Engineer: The target is the SUKH-3 immunity protein of a toxin-antitoxin system from Microbacterium keratanolyticum.

Target sequence: MKPGSASDVSRVVERLRSAGWQHAPAPAPDANLPARLEGALPDAIAWVSSFGLLSNAAETTWFLSRDDYARADADGFAWDEFEVLSRDAADDPESLAAVAAFWRSHLPILQSVDGAYVYLAVRSDGAVVCGEEPEFEETTVVADSIGHLLDRIIAEPVVPGDIIDRLFFRSAV

Starting minibinder sequence: MEREPLTMEEFENMSPEEQISYKREVRKNQMGWWKEYKETGDEESLELYEEFKEHFHEITAYLYR

Computed backbone of the complex, before any changes:
Amino acid sequence: MKPGSASDVSRVVERLRSAGWQHAPAPAPDANLPARLEGALPDAIAWVSSFGLLSNAAETTWFLSRDDYARADADGFAWDEFEVLSRDAADDPESLAAVAAFWRSHLPILQSVDGAYVYLAVRSDGAVVCGEEPEFEETTVVADSIGHLLDRIIAEPVVPGDIIDRLFFRSAV
Amino acid sequence: MEREPLTMEEFENMSPEEQISYKREVRKNQMGWWKEYKETGDEESLELYEEFKEHFHEITAYLYR
């Protein structure tokens, strides 16, 4: 089975819904791709376009959907919030430039405020990385691709306490 | 750097514009204490970092609820 296929999306949604997550289908196709997604990897664009809503029950951990990247002034947590937080904390031009360079090569695809502030992003080489406060730009690789990430979400049994459990299932809490 | 955040009551009484500016200041203090802890190992700096972090989470939740 190819990672990131329509079958994988349905399996991920089923897996997450069984864990209490909320899902809404992708809205009708829109001609305009949000600017942030221009030049993004095709599998990242496909993934964020495959649903309209995908969040835990408490709405404290959520995947970003395609339209989220067009809303810089949303009432809620914006798609670029962790970049903004890092920029606001930067105290010199070199730090500010490093933050900008990092986020140019990292597309956030999941945000969590359920306890620690955490995100998942697709790096320009396709890997999925996890960043966590306080040093958002100090990341670990959690999957080689979005497809690999989806396979990890589907996989059973859940490994208690690992990042997939922390973000999606909370079995060790 | 500040050693004590304002109370939630003081924050909630600010105008919306003052609240956004204050949120930025809290984040700067949070990270300032983290940097101090990283450079020195001083446990008081870690405690101050955690206090401002908890406050930052509270004010963020208030603003985005």

Analyst: All structures and binding effects discussed here are computed, not measured.

Engineer: The first step is H57Y. The binder's His57, in helix 3, rests against the target's Tyr117 and hydrogen-bonds to its Glu133. What does tyrosine do?

Analyst: It is predicted to impair binding severely. The binder no longer has a reliable placement on the target, so there are no new contacts to describe. The larger ring may be unable to fit beside Tyr117 while keeping the bond to Glu133.

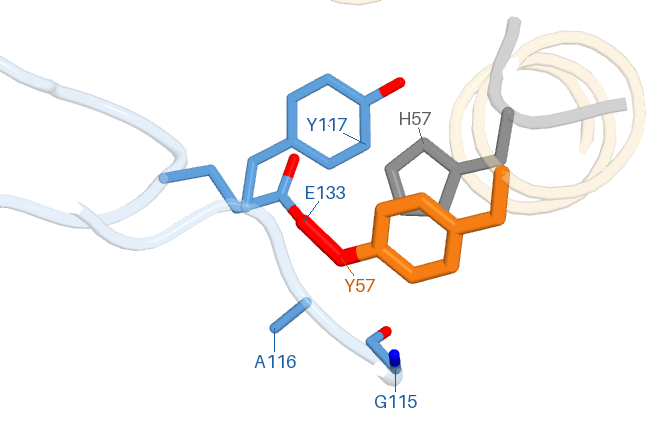
H57Y near Tyr117 and Glu133 of the target, with the old side chain gray, the new one orange and target residues blue. The close-ups each come from a single predicted structure, whose polar contacts are dashed; the text follows the consensus of the predictions, so the two can differ.

Engineer: Back on the starting design, K53P replaces a helix 3 lysine that lies against the target's Glu133. How does it fare?

Analyst: Predicted affinity decreases. Pro53 makes no lasting contact with the target, and gains elsewhere, including a salt bridge from binder Lys38 to target Glu138, do not compensate. Proline removes a positive charge near Glu133 and probably strains the helix too.

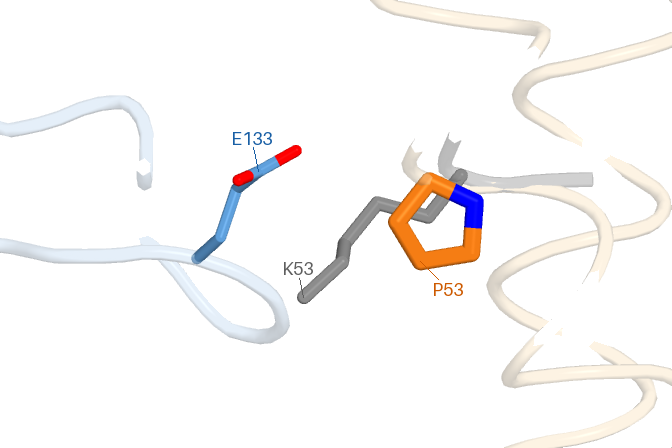
K53P, shown with the target's Glu133.

Engineer: What about K28R in helix 2, where the lysine only grazes the target's Asp88?

Analyst: It is predicted to be tolerated, with no real gain, so Lys28 stays. Arg28 hydrogen-bonds to the backbone of Asp88, but that bond may be worth little more than the bonds to water it replaces.

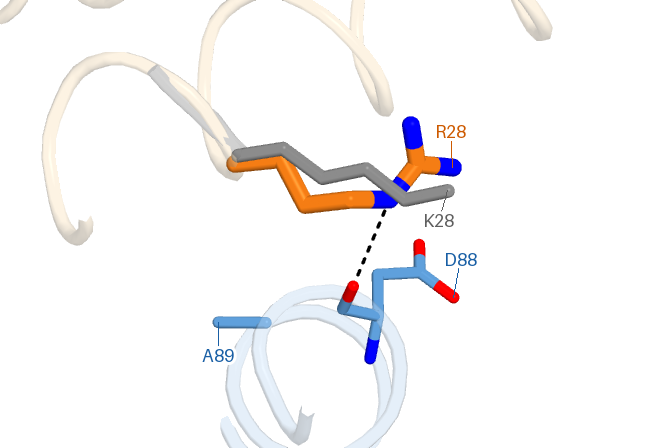
K28R beside the target's Asp88 and Ala89.

Engineer: T60W changes a helix 3 threonine that touches the target's Phe77. What follows?

Analyst: This variant is predicted to bind more weakly. Trp60 keeps Phe77 and also reaches the target's Val113 and Tyr117, so the contacts alone do not explain the loss. Accommodating such a bulky ring could carry a cost.

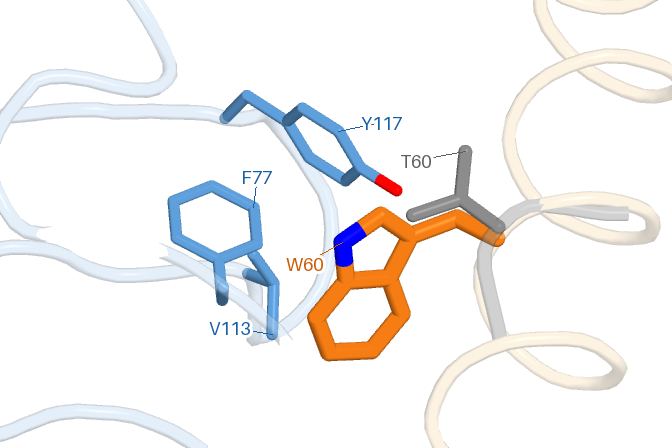
T60W with the target's Phe77, Val113 and Tyr117.

Engineer: The binder's Tyr49, also in helix 3, leans on the target's Pro134. What happens with Y49M?

Analyst: Predicted affinity is about the same, and the substitution is not kept. Met49 only brushes Pro134. Contacts appear elsewhere, including a hydrogen bond from binder Tyr64 to target Glu81, while binder Thr60 leaves target Phe77. These shifts may roughly cancel.

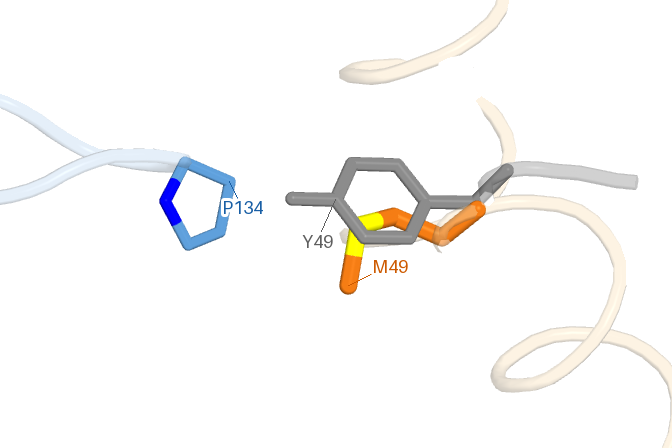
Y49M next to the target's Pro134.

Engineer: R27L replaces a helix 2 arginine in light contact with the target's Leu85, Ala89, Pro134 and Phe136. What is the prediction?

Analyst: The modelled interface deteriorates sharply, and no dependable bound arrangement emerges. Such faint contacts do not account for so large an effect. Perhaps leucine lacks the reach or the polar tip that this position needs.

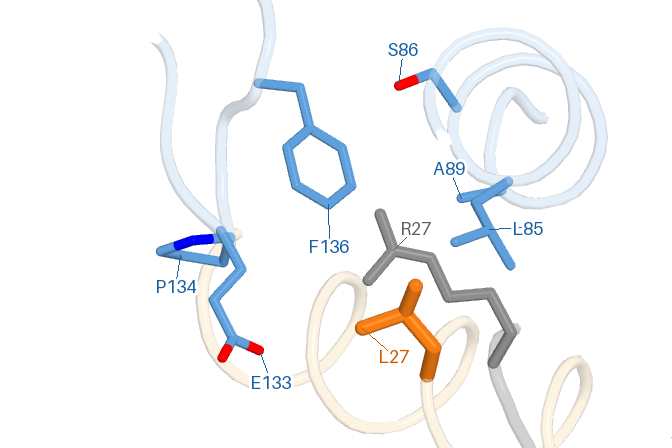
R27L among the target's Leu85, Ala89, Pro134 and Phe136.

Engineer: And W34V? That helix 2 tryptophan sits against the target's Pro134 and hydrogen-bonds to its Glu135.

Analyst: It is predicted to be highly damaging. Val34 scarcely reaches Pro134, and the hydrogen bond is gone. Aromatic faces pair well with proline rings, so the likely cause is losing both that broad surface and the indole's hydrogen-bond donor.

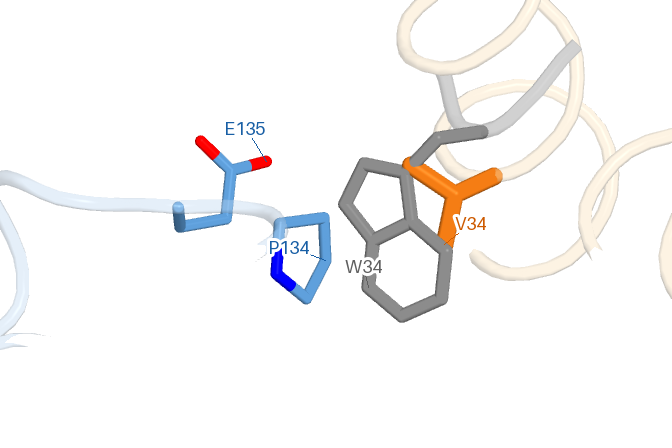
W34V with the target's Pro134 and Glu135.

Engineer: H57V returns to the binder histidine that contacts the target's Tyr117 and bonds to its Glu133. How does valine compare?

Analyst: It is predicted to impair binding. Val57 touches the target's Gly115 and Tyr117 but cannot bond to Glu133. Binder Gln30 takes up a bond to that glutamate and binder Thr60 meets target Val113, yet these apparently do not replace what histidine supplies.

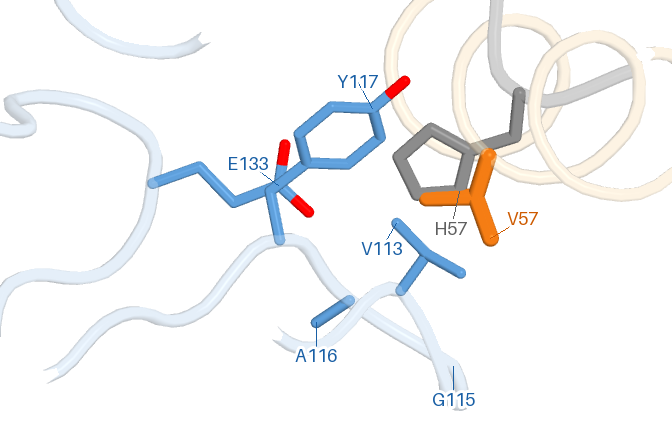
H57V near the target's Val113, Gly115, Tyr117 and Glu133.

Engineer: What if H57E puts glutamate in place of that histidine, beside the same target residues, Tyr117 and Glu133?

Analyst: Predicted affinity decreases greatly, and the binder's position becomes uncertain. Repulsion from Glu133 is a plausible cause. Together, the three replacements suggest a need for a compact side chain that can donate a hydrogen bond.

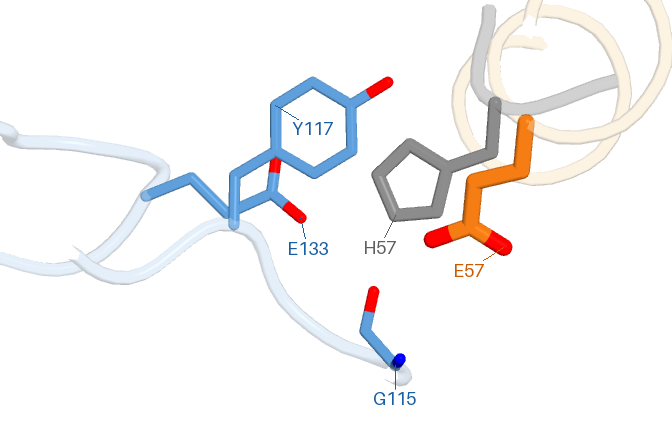
H57E with the target's Gly115, Tyr117 and Glu133.

Engineer: Y49L puts leucine where the binder's tyrosine meets the target's Pro134. What comes of it?

Analyst: The design is predicted to bind more weakly. Leu49 has no persistent target contact, although binder Met31 and His57 gain contacts with target Glu135 and Glu133, respectively. Reach may matter, since the tolerated methionine still brushes Pro134 and the shorter leucine does not.

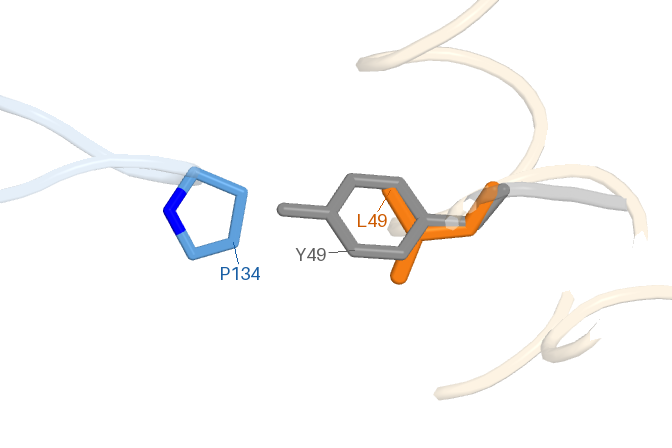
Y49L, shown with the target's Pro134.

Engineer: Still on the starting design, K53R swaps the lysine lying against the target's Glu133 for arginine. What is the result?

Analyst: It is predicted to improve binding, and this becomes the best design so far. Arg53 keeps the contact with Glu133 and adds a salt bridge to it. The charge is unchanged, so the benefit probably comes from arginine's length and its flat guanidinium group, which pairs well with a carboxylate.

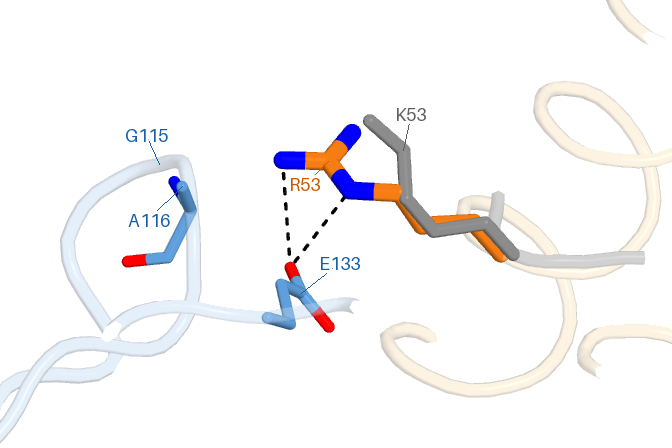
K53R beside the target's Gly115, Ala116 and Glu133.

Engineer: With Arg53 in the binder, Y64M replaces a tyrosine near the end of helix 3 that touches the target's Gly76 and Phe77. How does that go?

Analyst: Predicted affinity increases, and Met64 is carried forward. It settles against different target residues, Trp62 and Val113. Binder Lys35 also gains a hydrogen bond to the backbone of target Ala89, and binder Thr60 meets target Tyr117. The flexible, nonpolar methionine may suit this hydrophobic patch and let the binder seat itself better.

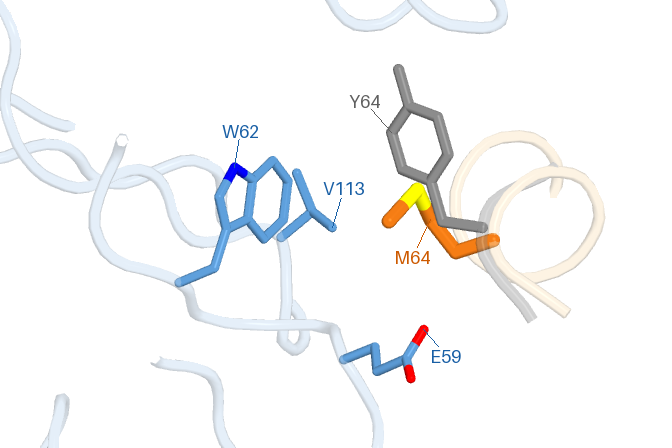
Y64M, with the old binder laid onto the new pose, near the target's Glu59, Trp62 and Val113.

Engineer: The next step combines K28H, Y49K and F56W. In the best design so far, Lys28 contacts target Asp88, Tyr49 contacts target Pro134, and Phe56 in helix 3 lies against target Leu85 and Tyr117. What do they do together?

Analyst: The combination is predicted to be very damaging and is dropped. His28 only skims the target's Asp88, Ala89 and Asp91, and Lys49 hardly meets Pro134. Trp56 keeps both neighbours and adds the target's Glu133 and Phe136, while binder Lys35 loses its backbone bond. Looser packing at 28 and 49 or crowding at 56 could be responsible, but no one substitution can be blamed.

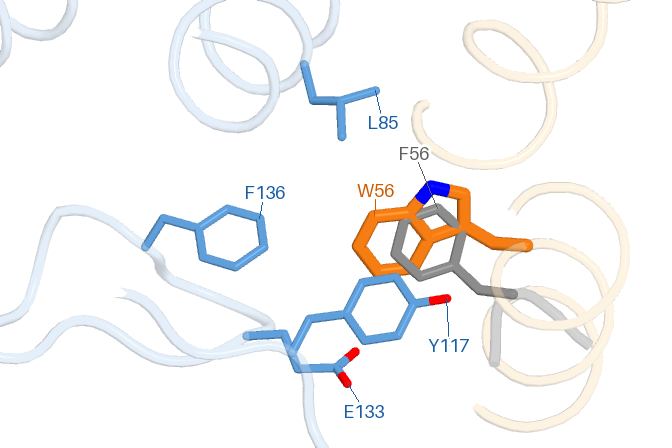
F56W among the target's Leu85, Tyr117, Glu133 and Phe136.

Engineer: The binder's Arg27 now rests on the target's Leu85 and Phe136 and hydrogen-bonds to the backbone of its Pro134. What does R27Y do?

Analyst: Predicted binding is essentially unchanged, so the best design so far stands. Tyr27 lies against the target's Leu85 and Ala89, and binder Trp34 loses its packing against target Glu135. Unlike leucine, tyrosine is long and has a polar tip, which may let it stand in for arginine.

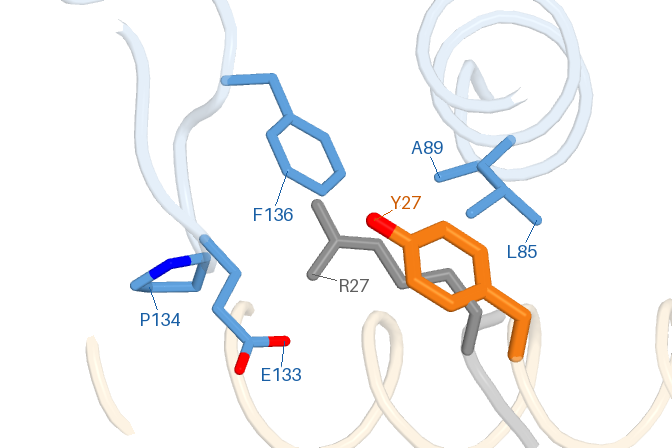
R27Y with the target's Leu85, Ala89, Pro134 and Phe136.

Engineer: How about W34Y? In the best design so far, the tryptophan touches the target's Pro134 and Glu135 and hydrogen-bonds to the latter.

Analyst: The modelled interface deteriorates, and Trp34 stays. Tyr34 makes the same contacts, hydrogen bond included, so they offer no explanation, though binder Thr60 parts from target Tyr117. The larger indole may cover Pro134 more fully or hold the binder at a better angle.

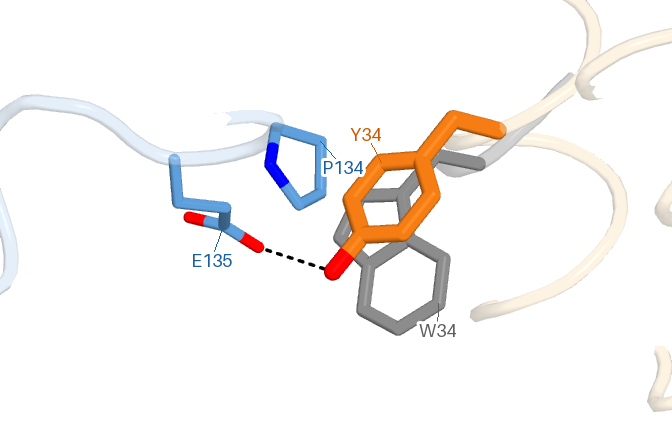
W34Y beside the target's Pro134 and Glu135.

Engineer: Now R24K, R27Y and F56H come together. Arg24 in helix 2 lies against target Asp88 and forms a salt bridge with it. Arg27 contacts target Leu85, Phe136 and the Pro134 backbone, and Phe56 touches target Leu85 and Tyr117. What is the outcome?

Analyst: This variant is predicted to bind more tightly, and all three substitutions enter the best design so far. Lys24 touches Asp88 without the salt bridge, Tyr27 rests on the target's Leu85 and Ala89, and His56 keeps only Leu85. Binder Trp34 and Thr60 lose their packing against target Glu135 and Tyr117, respectively.

These changes are mostly losses and do not explain the gain. R27Y alone makes little difference, which points to one of the other substitutions or to a joint effect, perhaps in how Tyr27 and His56 fit around Leu85.

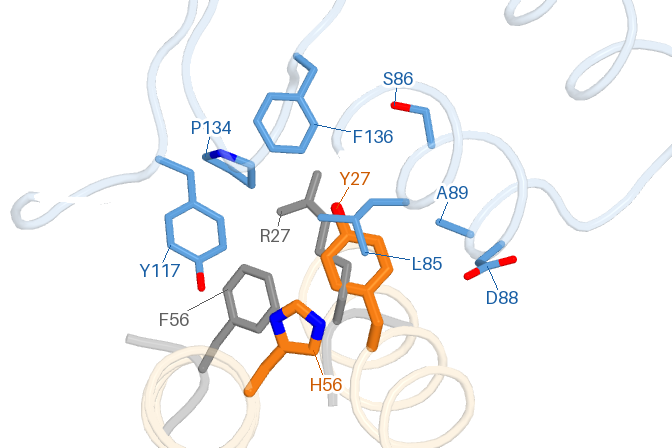
R27Y and F56H near the target's Leu85, Asp88, Ala89, Tyr117, Pro134 and Phe136.

Engineer: On that design, P5V changes a loop proline with no lasting target contact. Does it matter?

Analyst: Predicted affinity holds about level, and the substitution is not adopted. Val5 also stays clear of the target, so the position is probably too remote to have much influence.

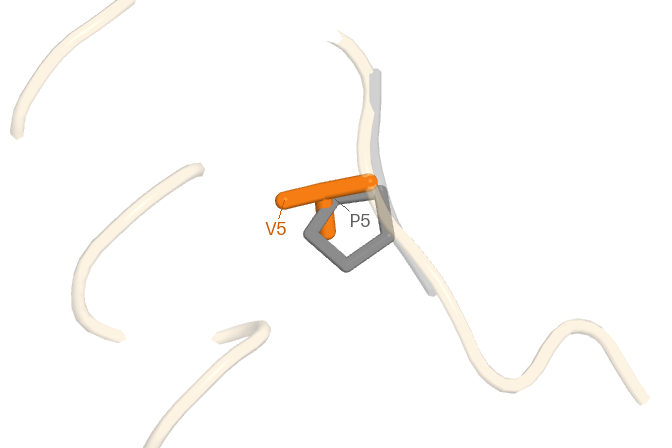
P5V, with no target residue close enough to be drawn.

Engineer: K24Y replaces the binder lysine that touches the target's Asp88. What does tyrosine bring?

Analyst: It is predicted to be tolerated without benefit, so Lys24 remains. Tyr24 spreads over the target's Glu81, Val84, Leu85 and Asp88 and hydrogen-bonds to its Glu81 and Gly76 backbone. Binder His56 also meets target Tyr117. Losing a positive charge near acidic residues may offset the added contacts.

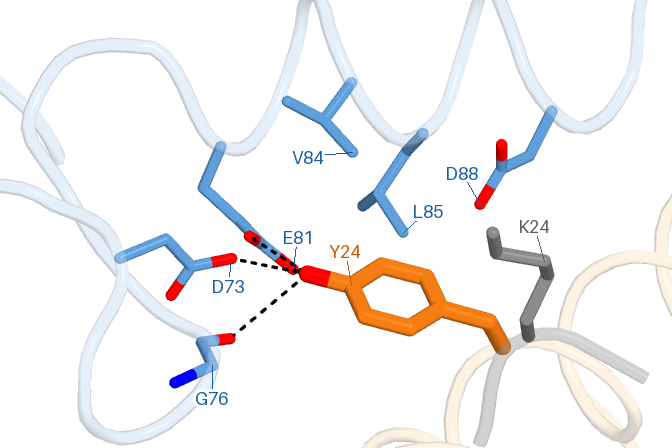
K24Y with the target's Gly76, Glu81, Val84, Leu85 and Asp88.

Engineer: The binder's Lys38, in helix 2, forms a salt bridge with the target's Glu135. What happens with K38L?

Analyst: There is no appreciable change in predicted binding, and Lys38 is retained. Leu38 makes only glancing contact with Glu135, while binder His56 gains packing and hydrogen bonds with target Tyr117. Either those compensate or the salt bridge contributes little, as is common for exposed ion pairs.

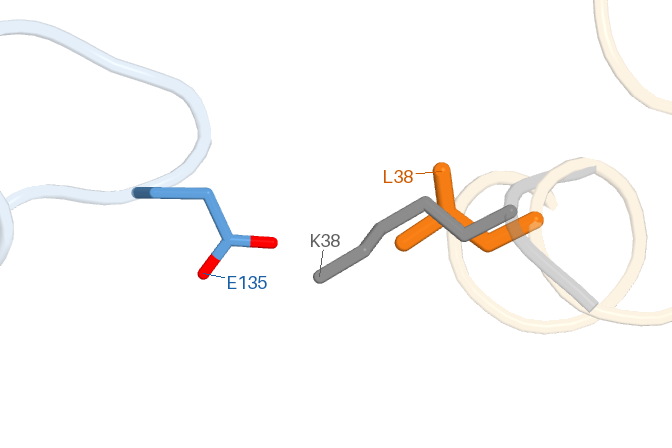
K38L next to the target's Glu135.

Engineer: Which design comes out best overall?

Analyst: The one carrying R24K, R27Y, K53R, F56H and Y64M. It is predicted to bind far more tightly than the starting design, and its interface is modelled with confidence.

Final sequence: MEREPLTMEEFENMSPEEQISYKKEVYKNQMGWWKEYKETGDEESLELYEEFREHHHEITAYLMR

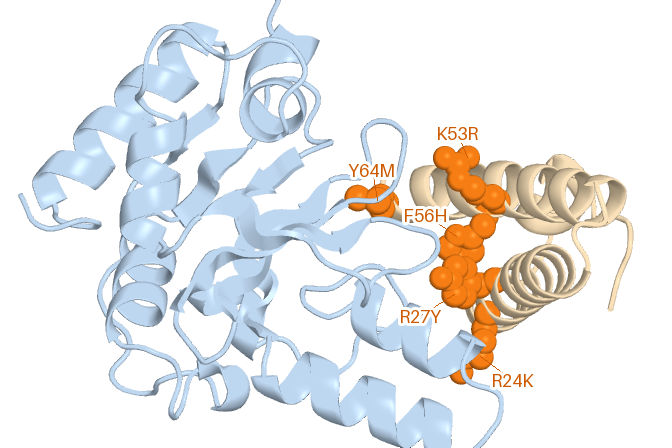
The whole final complex, with the target pale blue, the binder pale orange and the side chains that differ from the start as orange spheres.

Engineer: What does this target want from a binder?

Analyst: The predictions favor a close fit to the target loop containing Glu133, Pro134 and Glu135. On the binder, that means tryptophan at 34 to cover the proline and bond to Glu135, histidine at 57 to bond to Glu133 beside target Tyr117, and arginine at 53 to pair with Glu133. Binder position 49 does best with enough reach to meet Pro134, as tyrosine or methionine has.

They also favor methionine at binder position 64, which ends up against the target's Trp62 and Phe77, and threonine over tryptophan at 60. Along the target helix bearing Leu85, Asp88 and Ala89, binder position 27 suits a long side chain with a polar tip, and Lys24, Tyr27 and His56 are favored as a set. Binder Met31 spans target Ala89 and Pro134, and binder Lys23, Lys35 and Lys38 pair with target Glu81, Asp91 and Glu135. Of those four binder residues only Lys38 is varied, and it appears replaceable.

The predictions argue against tyrosine, valine or glutamate at binder position 57, a smaller residue at 34, leucine at 27 or 49, proline at 53, and the combination of K28H, Y49K and F56W. Extra contacts from a larger side chain do not by themselves raise predicted affinity.